The target is the phage tail tube assembly chaperone from *Weissella hellenica*, possibly a single domain of it.

Target sequence: MNILFKELSAKPFEVKGSVKNLKKTYAIQLKLANMQEVSEQNPVESLKNMMEALNELSAYIVDILHLSKPQQEKLEDLSQNNLMRIT

Starting binder, a 71-residue minibinder: SSILDKETLKKILKSAKKAYKKGFIDDEIFEKLEKKVKKILKSGDYSGESILFIFAIEISIAILIELAKNN

Predicted starting complex, target first:
């Protein structure tokens, strides 16, 4: 199956429904479902958990789409609009 | 698909519903994912955080639908 992300590439990415990708997909869906927004009650912990989750999402996208280094940099630039520098 | 387009997000939600009805997404997980996608649709917030979330959802649903075609 082909998926187009214009922000990363003019060419579609091929995505395979393999068992290896399925296992990673179930893991990431669990993470996506349980992602919490930053909370005023626990702001330091919730921000840490959010940043960790974003790193996991980014790694999943890089791995499944087989992103090149320039494409990984584009993905990082897109994600930085949401947060101050992560470090 | 472009994440900057509300119609693309609606297509993602429809595809998630199809995968859910075929039993490839757990009830609780689907409910949480649907709520999050609908929240992004209402806000129009396509920030980097939302972009990563939407990319991951679209990819994950595509894999589940592709697997369903092979079964």

Every structure and every effect on binding described here is computed by a structure prediction model; none has been measured in a laboratory.

The first variant carries three replacements in the binder: leucine 33 to tyrosine, phenylalanine 53 to methionine and isoleucine 59 to arginine. Its predicted affinity is lower than that of the starting design, which remains the working design. The binder is modelled in a different pose. Leu33, on the second helix, touches the target's Leu32 and Ala33, while Tyr33 finds no steady partner. On the third helix, Phe53 moves from target Leu32 to a methionine near Met1, Asn21, Leu22 and Thr25. Ile59 sits among target Phe5, Tyr60, Ile61, Ile64 and Leu65; Arg59 has only a hydrogen bond to Gln29. A charged side chain probably suits that greasy pocket poorly, though the three changes cannot be separated.

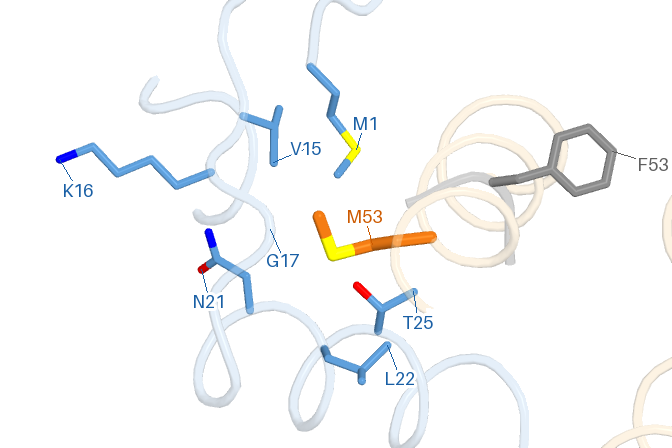
Binder phenylalanine 53 to methionine, with the old side chain in gray, the new one in orange and target residues, including Met1, Asn21, Leu22 and Thr25, in blue. In every panel, a dashed line is a polar contact in that particular model; the text follows the consensus of the predictions, so the two can differ.

The next variant pairs phenylalanine 55 to methionine with glutamate 58 to arginine, both on the third helix. Predicted affinity is much higher, and both replacements enter the working design. Met55 keeps the contacts of Phe55 with target Phe5, Leu8, Ile61 and Leu75, giving up only Glu7. Arg58 still lies against target Ile3 and Phe5, and adds a hydrogen bond to the backbone of Leu4. That added polar contact may help, but the pair was tested together, so neither change can claim the gain.

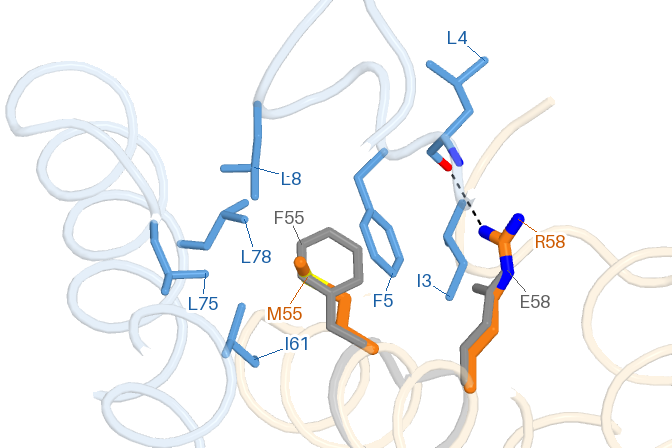
Binder phenylalanine 55 to methionine and glutamate 58 to arginine, beside target Ile3, Leu4, Phe5, Leu8, Ile61 and Leu75.

Now lysine 32 becomes methionine and leucine 67 becomes serine. Predicted affinity is lower, and the working design stands. Lys32, on the second helix, lies against target Ala33 and hydrogen-bonds to Asn34; Met32 gains contact with Leu32 but loses that bond, having no charged group to offer. At the end of the third helix, Ser67 still reaches target Leu22 and also meets Gly17. Nearby, binder Leu33 and Lys36 lose contacts with target Ala33. The lost polar contact is a plausible cause, not an isolated one.

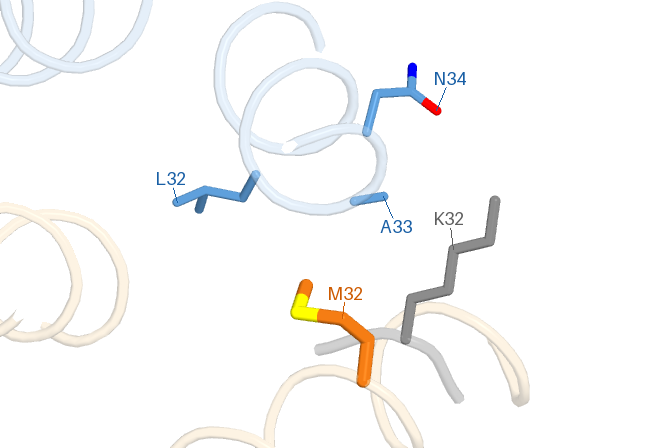
Binder lysine 32 to methionine, beside target Leu32, Ala33 and Asn34.

Three replacements follow: serine 1 to aspartate, serine 60 to leucine and isoleucine 63 to glutamine. Predicted affinity is much lower, so none is kept. Residue 1 hardly meets target Lys6 in either form. Ser60 loses its hydrogen bond to target Gln29 when it becomes leucine, though it gains contact with Thr25. Gln63 hydrogen-bonds to target Thr25 and Tyr60 but leaves Asn21. New hydrogen bonds evidently do not rescue this combination; perhaps a polar chain at 63 is a poor match for neighbors such as target Val15 and Ile64.

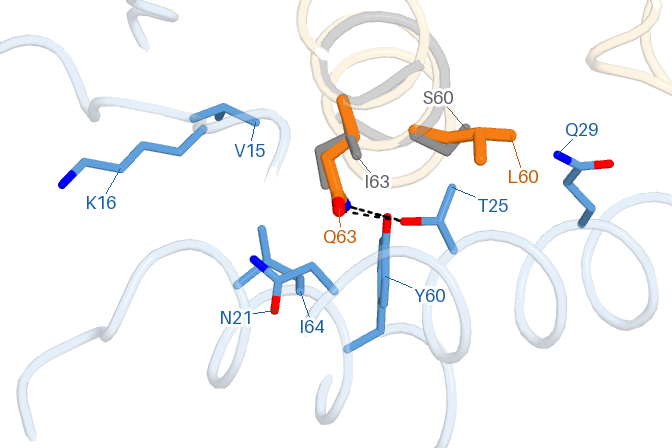
Binder isoleucine 63 to glutamine and serine 60 to leucine, beside target Val15, Asn21, Thr25, Gln29, Tyr60 and Ile64.

Serine 60 to alanine is combined with glutamate 66 to tyrosine. This variant has lower predicted affinity, and the working design is unchanged. Ala60 cannot replace the serine's side-chain hydrogen bond to target Gln29 and makes only marginal contacts with Thr25, Ile28 and Tyr60. Tyr66, near the end of the third helix, touches the same target residues as Glu66, Met1 and Gly17. The missing polar group at 60 may contribute, but the tyrosine's share is unknown.

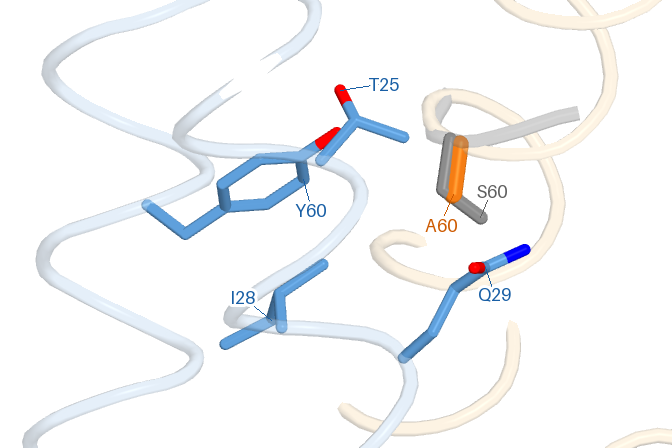
Binder serine 60 to alanine, beside target Thr25, Ile28, Gln29 and Tyr60.

A single replacement comes next: methionine 55 to leucine. Predicted affinity is much lower, and methionine stays. Met55 spans target Phe5, Leu8, Ile61 and Leu75, whereas Leu55 keeps only Phe5 and Ile61. Both side chains are greasy, so the likely difference is leucine's shorter reach. Binder Arg58 also loses its contact with target Ile3.

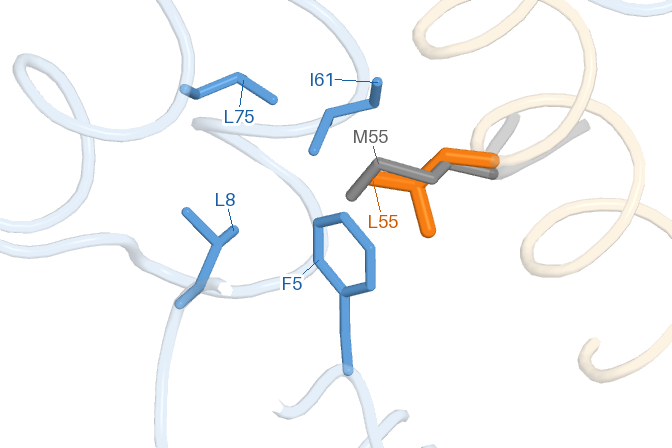
Binder methionine 55 to leucine, beside target Phe5, Leu8, Ile61 and Leu75.

Isoleucine 3 to asparagine, lysine 39 to glutamate and leucine 67 to methionine are tried together. The result is much lower predicted affinity, and all three are dropped. In the loop before the first helix, Asn3 swaps contacts with target Phe5 and Glu7 for a hydrogen bond to Glu7 alone. On the second helix, Lys39 forms a salt bridge with target Glu37, which Glu39 turns into a meeting of like charges. Met67 keeps target Leu22 and adds Gly17 and Ser18. Charge repulsion at 39 is a reasonable suspect, though not a proven one.

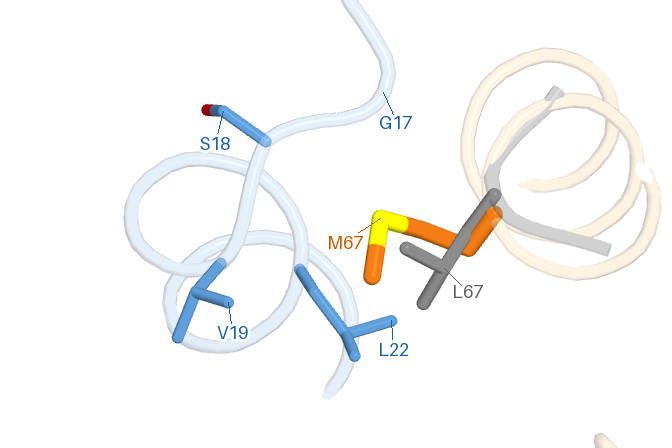
Binder leucine 67 to methionine, beside target Gly17, Ser18, Val19 and Leu22.

The following variant has glycine 48 to alanine, isoleucine 63 to valine and glutamate 66 to aspartate. Predicted affinity is higher, and all three join the working design. Gly48, at the start of the third helix, only grazes target Leu78 and Asn82; Ala48 rests against Ser79. Val63 keeps target Val15 and Asn21, trading Ile64 for Thr25. Asp66 retains contact with target Met1 and Gly17, adds hydrogen bonds to their backbones, and also meets Lys16, whose positive charge should suit it. The individual contributions remain unknown.

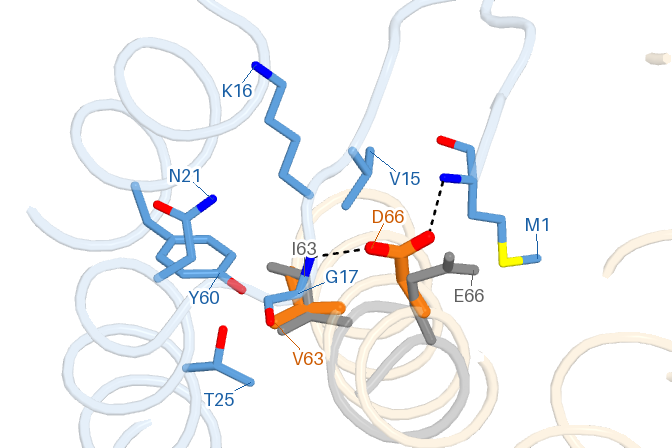
Binder isoleucine 63 to valine and glutamate 66 to aspartate, beside target Met1, Val15, Lys16, Gly17, Asn21 and Thr25.

Here glutamate 49 becomes glutamine, isoleucine 59 becomes leucine and aspartate 66 becomes glutamate. Predicted affinity is much lower, and the working design is retained. Gln49 keeps target Met50 but loses Leu54. Leu59 holds every target contact of Ile59 and adds Val15. Glu66, one carbon longer than aspartate, keeps the hydrogen bond to the backbone of Met1 but not the one to Gly17. Met55 also loses target Leu75. These losses seem modest for so large a drop, and the contacts do not single out a cause.

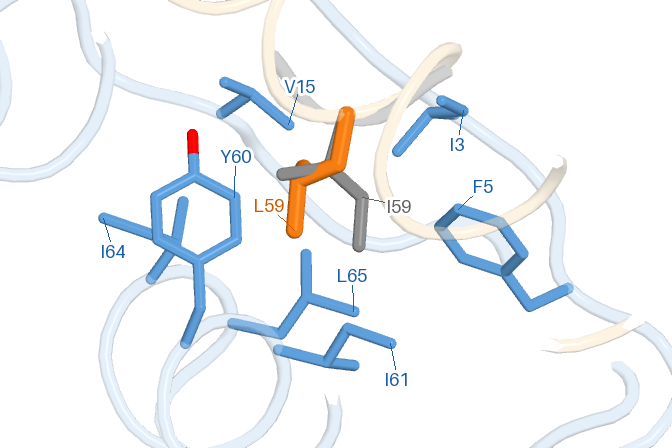
Binder isoleucine 59 to leucine, beside target Ile3, Phe5, Val15, Tyr60, Ile61, Ile64 and Leu65.

Isoleucine 3 to leucine is tested alone. It gives lower predicted affinity, so isoleucine remains. Both side chains lie against target Phe5 and Glu7, and the two residues are equally greasy and alike in size. The contacts offer no explanation.

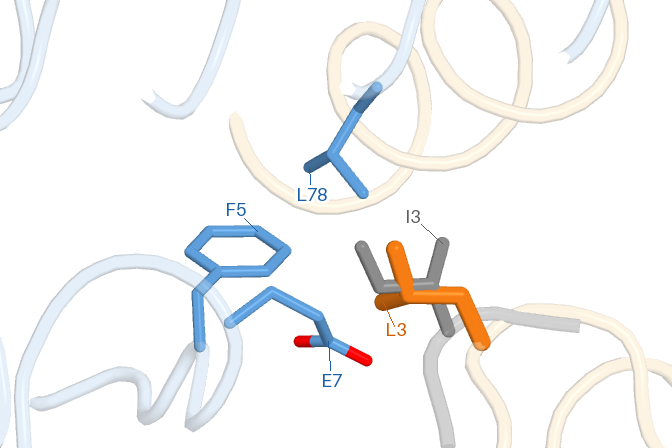
Binder isoleucine 3 to leucine, beside target Phe5, Glu7 and Leu78.

Next come leucine 33 to lysine and alanine 48 to valine. Predicted affinity is much lower, and neither is carried forward. Lys33 gives up target Leu32 and Ala33 for a glancing touch on Gln29. Val48 keeps Ser79 and gains target Asn82 and Leu83. Binder Lys32 also loses its hydrogen bond to target Asn34. A charged chain is probably a poor substitute for leucine beside target Leu32, but the valine is not cleared of blame.

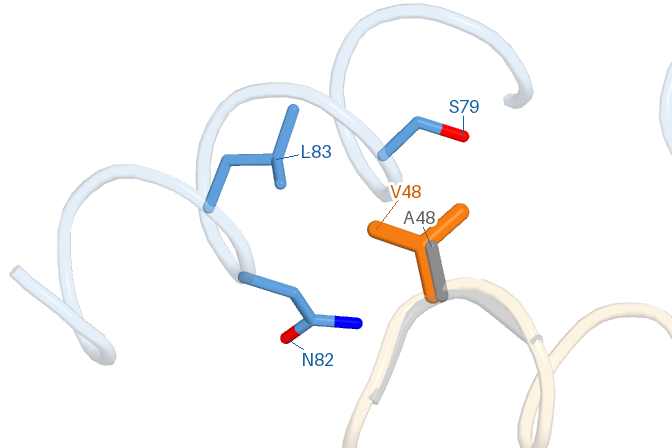
Binder alanine 48 to valine, beside target Ser79, Asn82 and Leu83.

Leucine 33 to phenylalanine is made on its own. Predicted affinity is essentially unchanged, and the working design keeps leucine. Phe33 makes no steady contact with the target, losing Leu32 and Ala33. Binder Lys32 shifts its hydrogen bond from target Asn34 to the backbone of Ala33, and binder Glu28 now touches Ala33. These small gains may offset the losses.

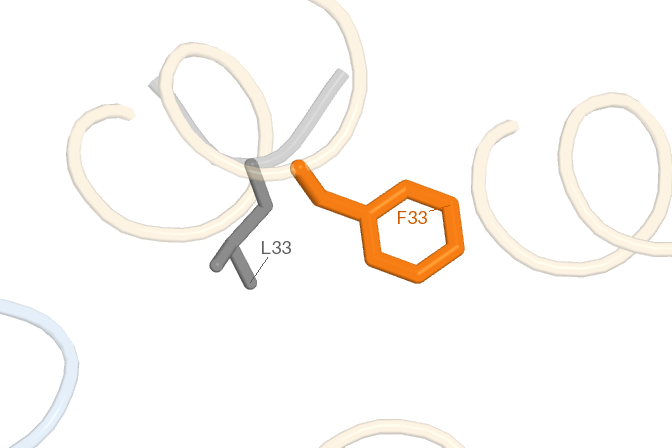
Binder leucine 33 to phenylalanine, with no target residue close enough to be drawn.

Isoleucine 57 to leucine is another lone replacement. Predicted affinity is higher, and Leu57 enters the working design. This third-helix position only grazes target Leu32 as isoleucine; as leucine it makes a firm contact there. A greasy side chain meeting a greasy partner more fully is a fitting explanation.

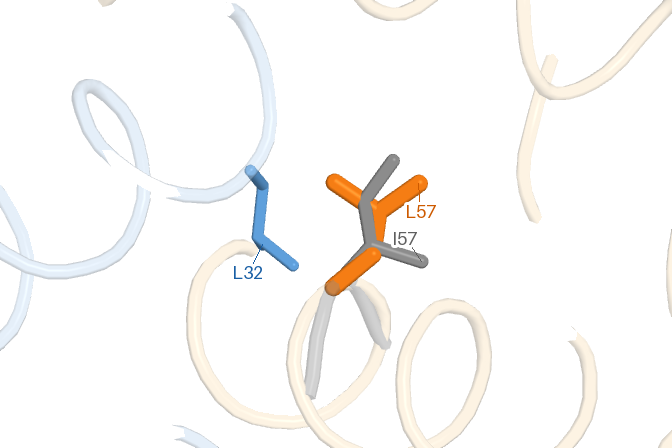
Binder isoleucine 57 to leucine, beside target Leu32.

On the second helix, isoleucine 29 becomes leucine and lysine 32 becomes proline. Predicted affinity is lower, and both are set aside. Leu29 keeps the same target neighbors, Gln29, Leu30 and Ala33. Pro32 still touches Ala33 but loses the hydrogen bond to target Asn34, as its side chain has no polar group. That loss may matter, although the paired leucine leaves room for doubt.

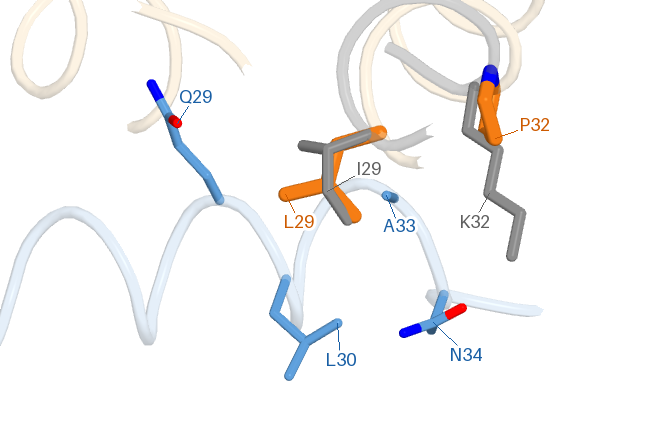
Binder isoleucine 29 to leucine and lysine 32 to proline, beside target Gln29, Leu30, Ala33 and Asn34.

Valine 63 to lysine is tried by itself. Predicted affinity is much lower, and valine stays. Lys63 keeps target Val15, gains Gly17 and hydrogen-bonds to the backbone of Lys16, but abandons Asn21 and Thr25. Its positive charge near target Lys16 is probably unwelcome. Binder Met55 also loses target Leu8 and Leu75.

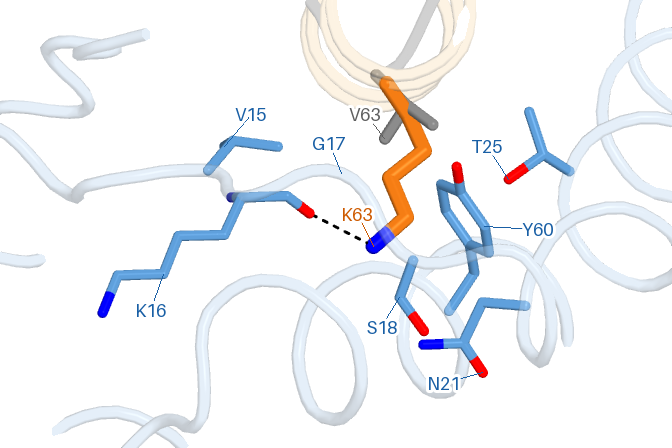
Binder valine 63 to lysine, beside target Val15, Lys16, Gly17, Asn21 and Thr25.

Another third-helix variant combines isoleucine 51 to phenylalanine, phenylalanine 53 to leucine and alanine 56 to isoleucine. Predicted affinity is much lower, and the working design is untouched. Phe51 gains target Leu78 and Asn82, Leu53 keeps Leu32, and Ile56 adds Ile28 and Tyr60. Meanwhile, binder Ala48 loses Ser79, Glu49 loses Leu54 and Leu52 loses Leu75. The added bulk may disturb these neighbors, but no single replacement can be blamed.

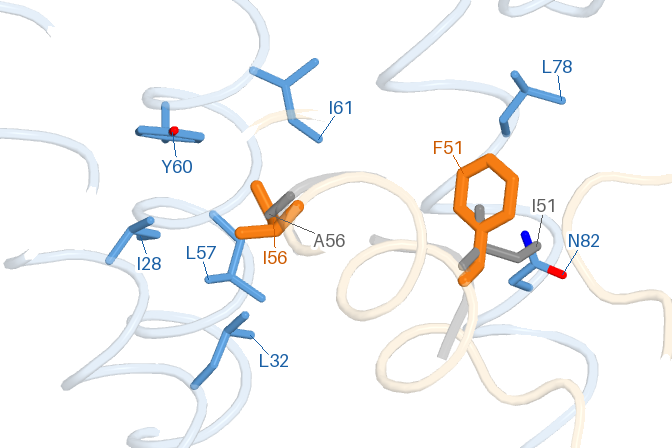
Binder alanine 56 to isoleucine and isoleucine 51 to phenylalanine, beside target Ile28, Leu32, Leu57, Tyr60, Ile61, Leu78 and Asn82.

The best design overall is the working design as it now stands, with Ala48, Met55, Leu57, Arg58, Val63 and Asp66 replacing the starting residues. Its predicted affinity is much higher than that of the starting design.

Final binder sequence: SSILDKETLKKILKSAKKAYKKGFIDDEIFEKLEKKVKKILKSGDYSAESILFIMALRISIAVLIDLAKNN

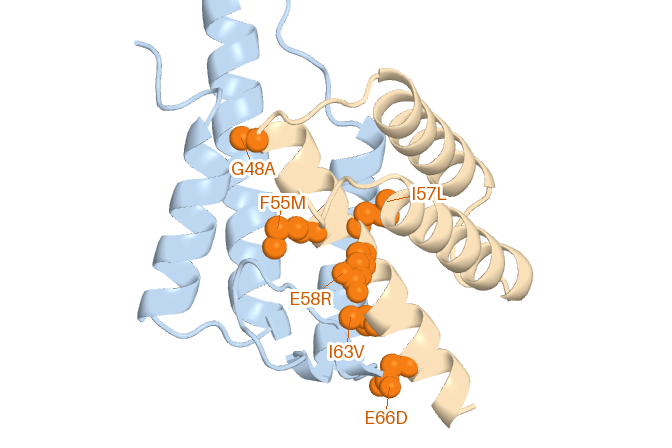
The whole final complex, with the target in pale blue, the binder in pale orange and the side chains that differ from the start as orange spheres.

For this target, the predictions favor a third helix with a greasy face. Methionine at 55 suits the pocket of target Phe5, Leu8, Ile61 and Leu75, and leucine there is clearly disfavored. Leucine at 57 is favored against target Leu32. Position 63 favors small, greasy valine: lysine alone is strongly disfavored, and glutamine fared badly in company. Isoleucine is the best choice seen at 59, where arginine and leucine were tried only in combinations. Leu52, never varied, also spans target Leu54, Leu57 and Leu75.

Around this core, polar groups appear useful in particular places. Arg58 reaches the backbone of target Leu4, Ser60 bonds to Gln29, and Asp66 meets Met1, Lys16 and Gly17. On the second helix, Lys32 bonds to target Asn34 and Lys39 pairs with Glu37. All five were tested only alongside other changes, so their separate value is uncertain.

In the loop, isoleucine at 3 is favored over leucine for reasons the contacts do not show. At 33, leucine and phenylalanine are predicted to serve about equally well. The predictions advise against placing positive charge at 63, and probably against negative charge near target Glu37. They also caution that extra contacts or bulk, as in the variant with Phe51 and Ile56, need not improve predicted affinity.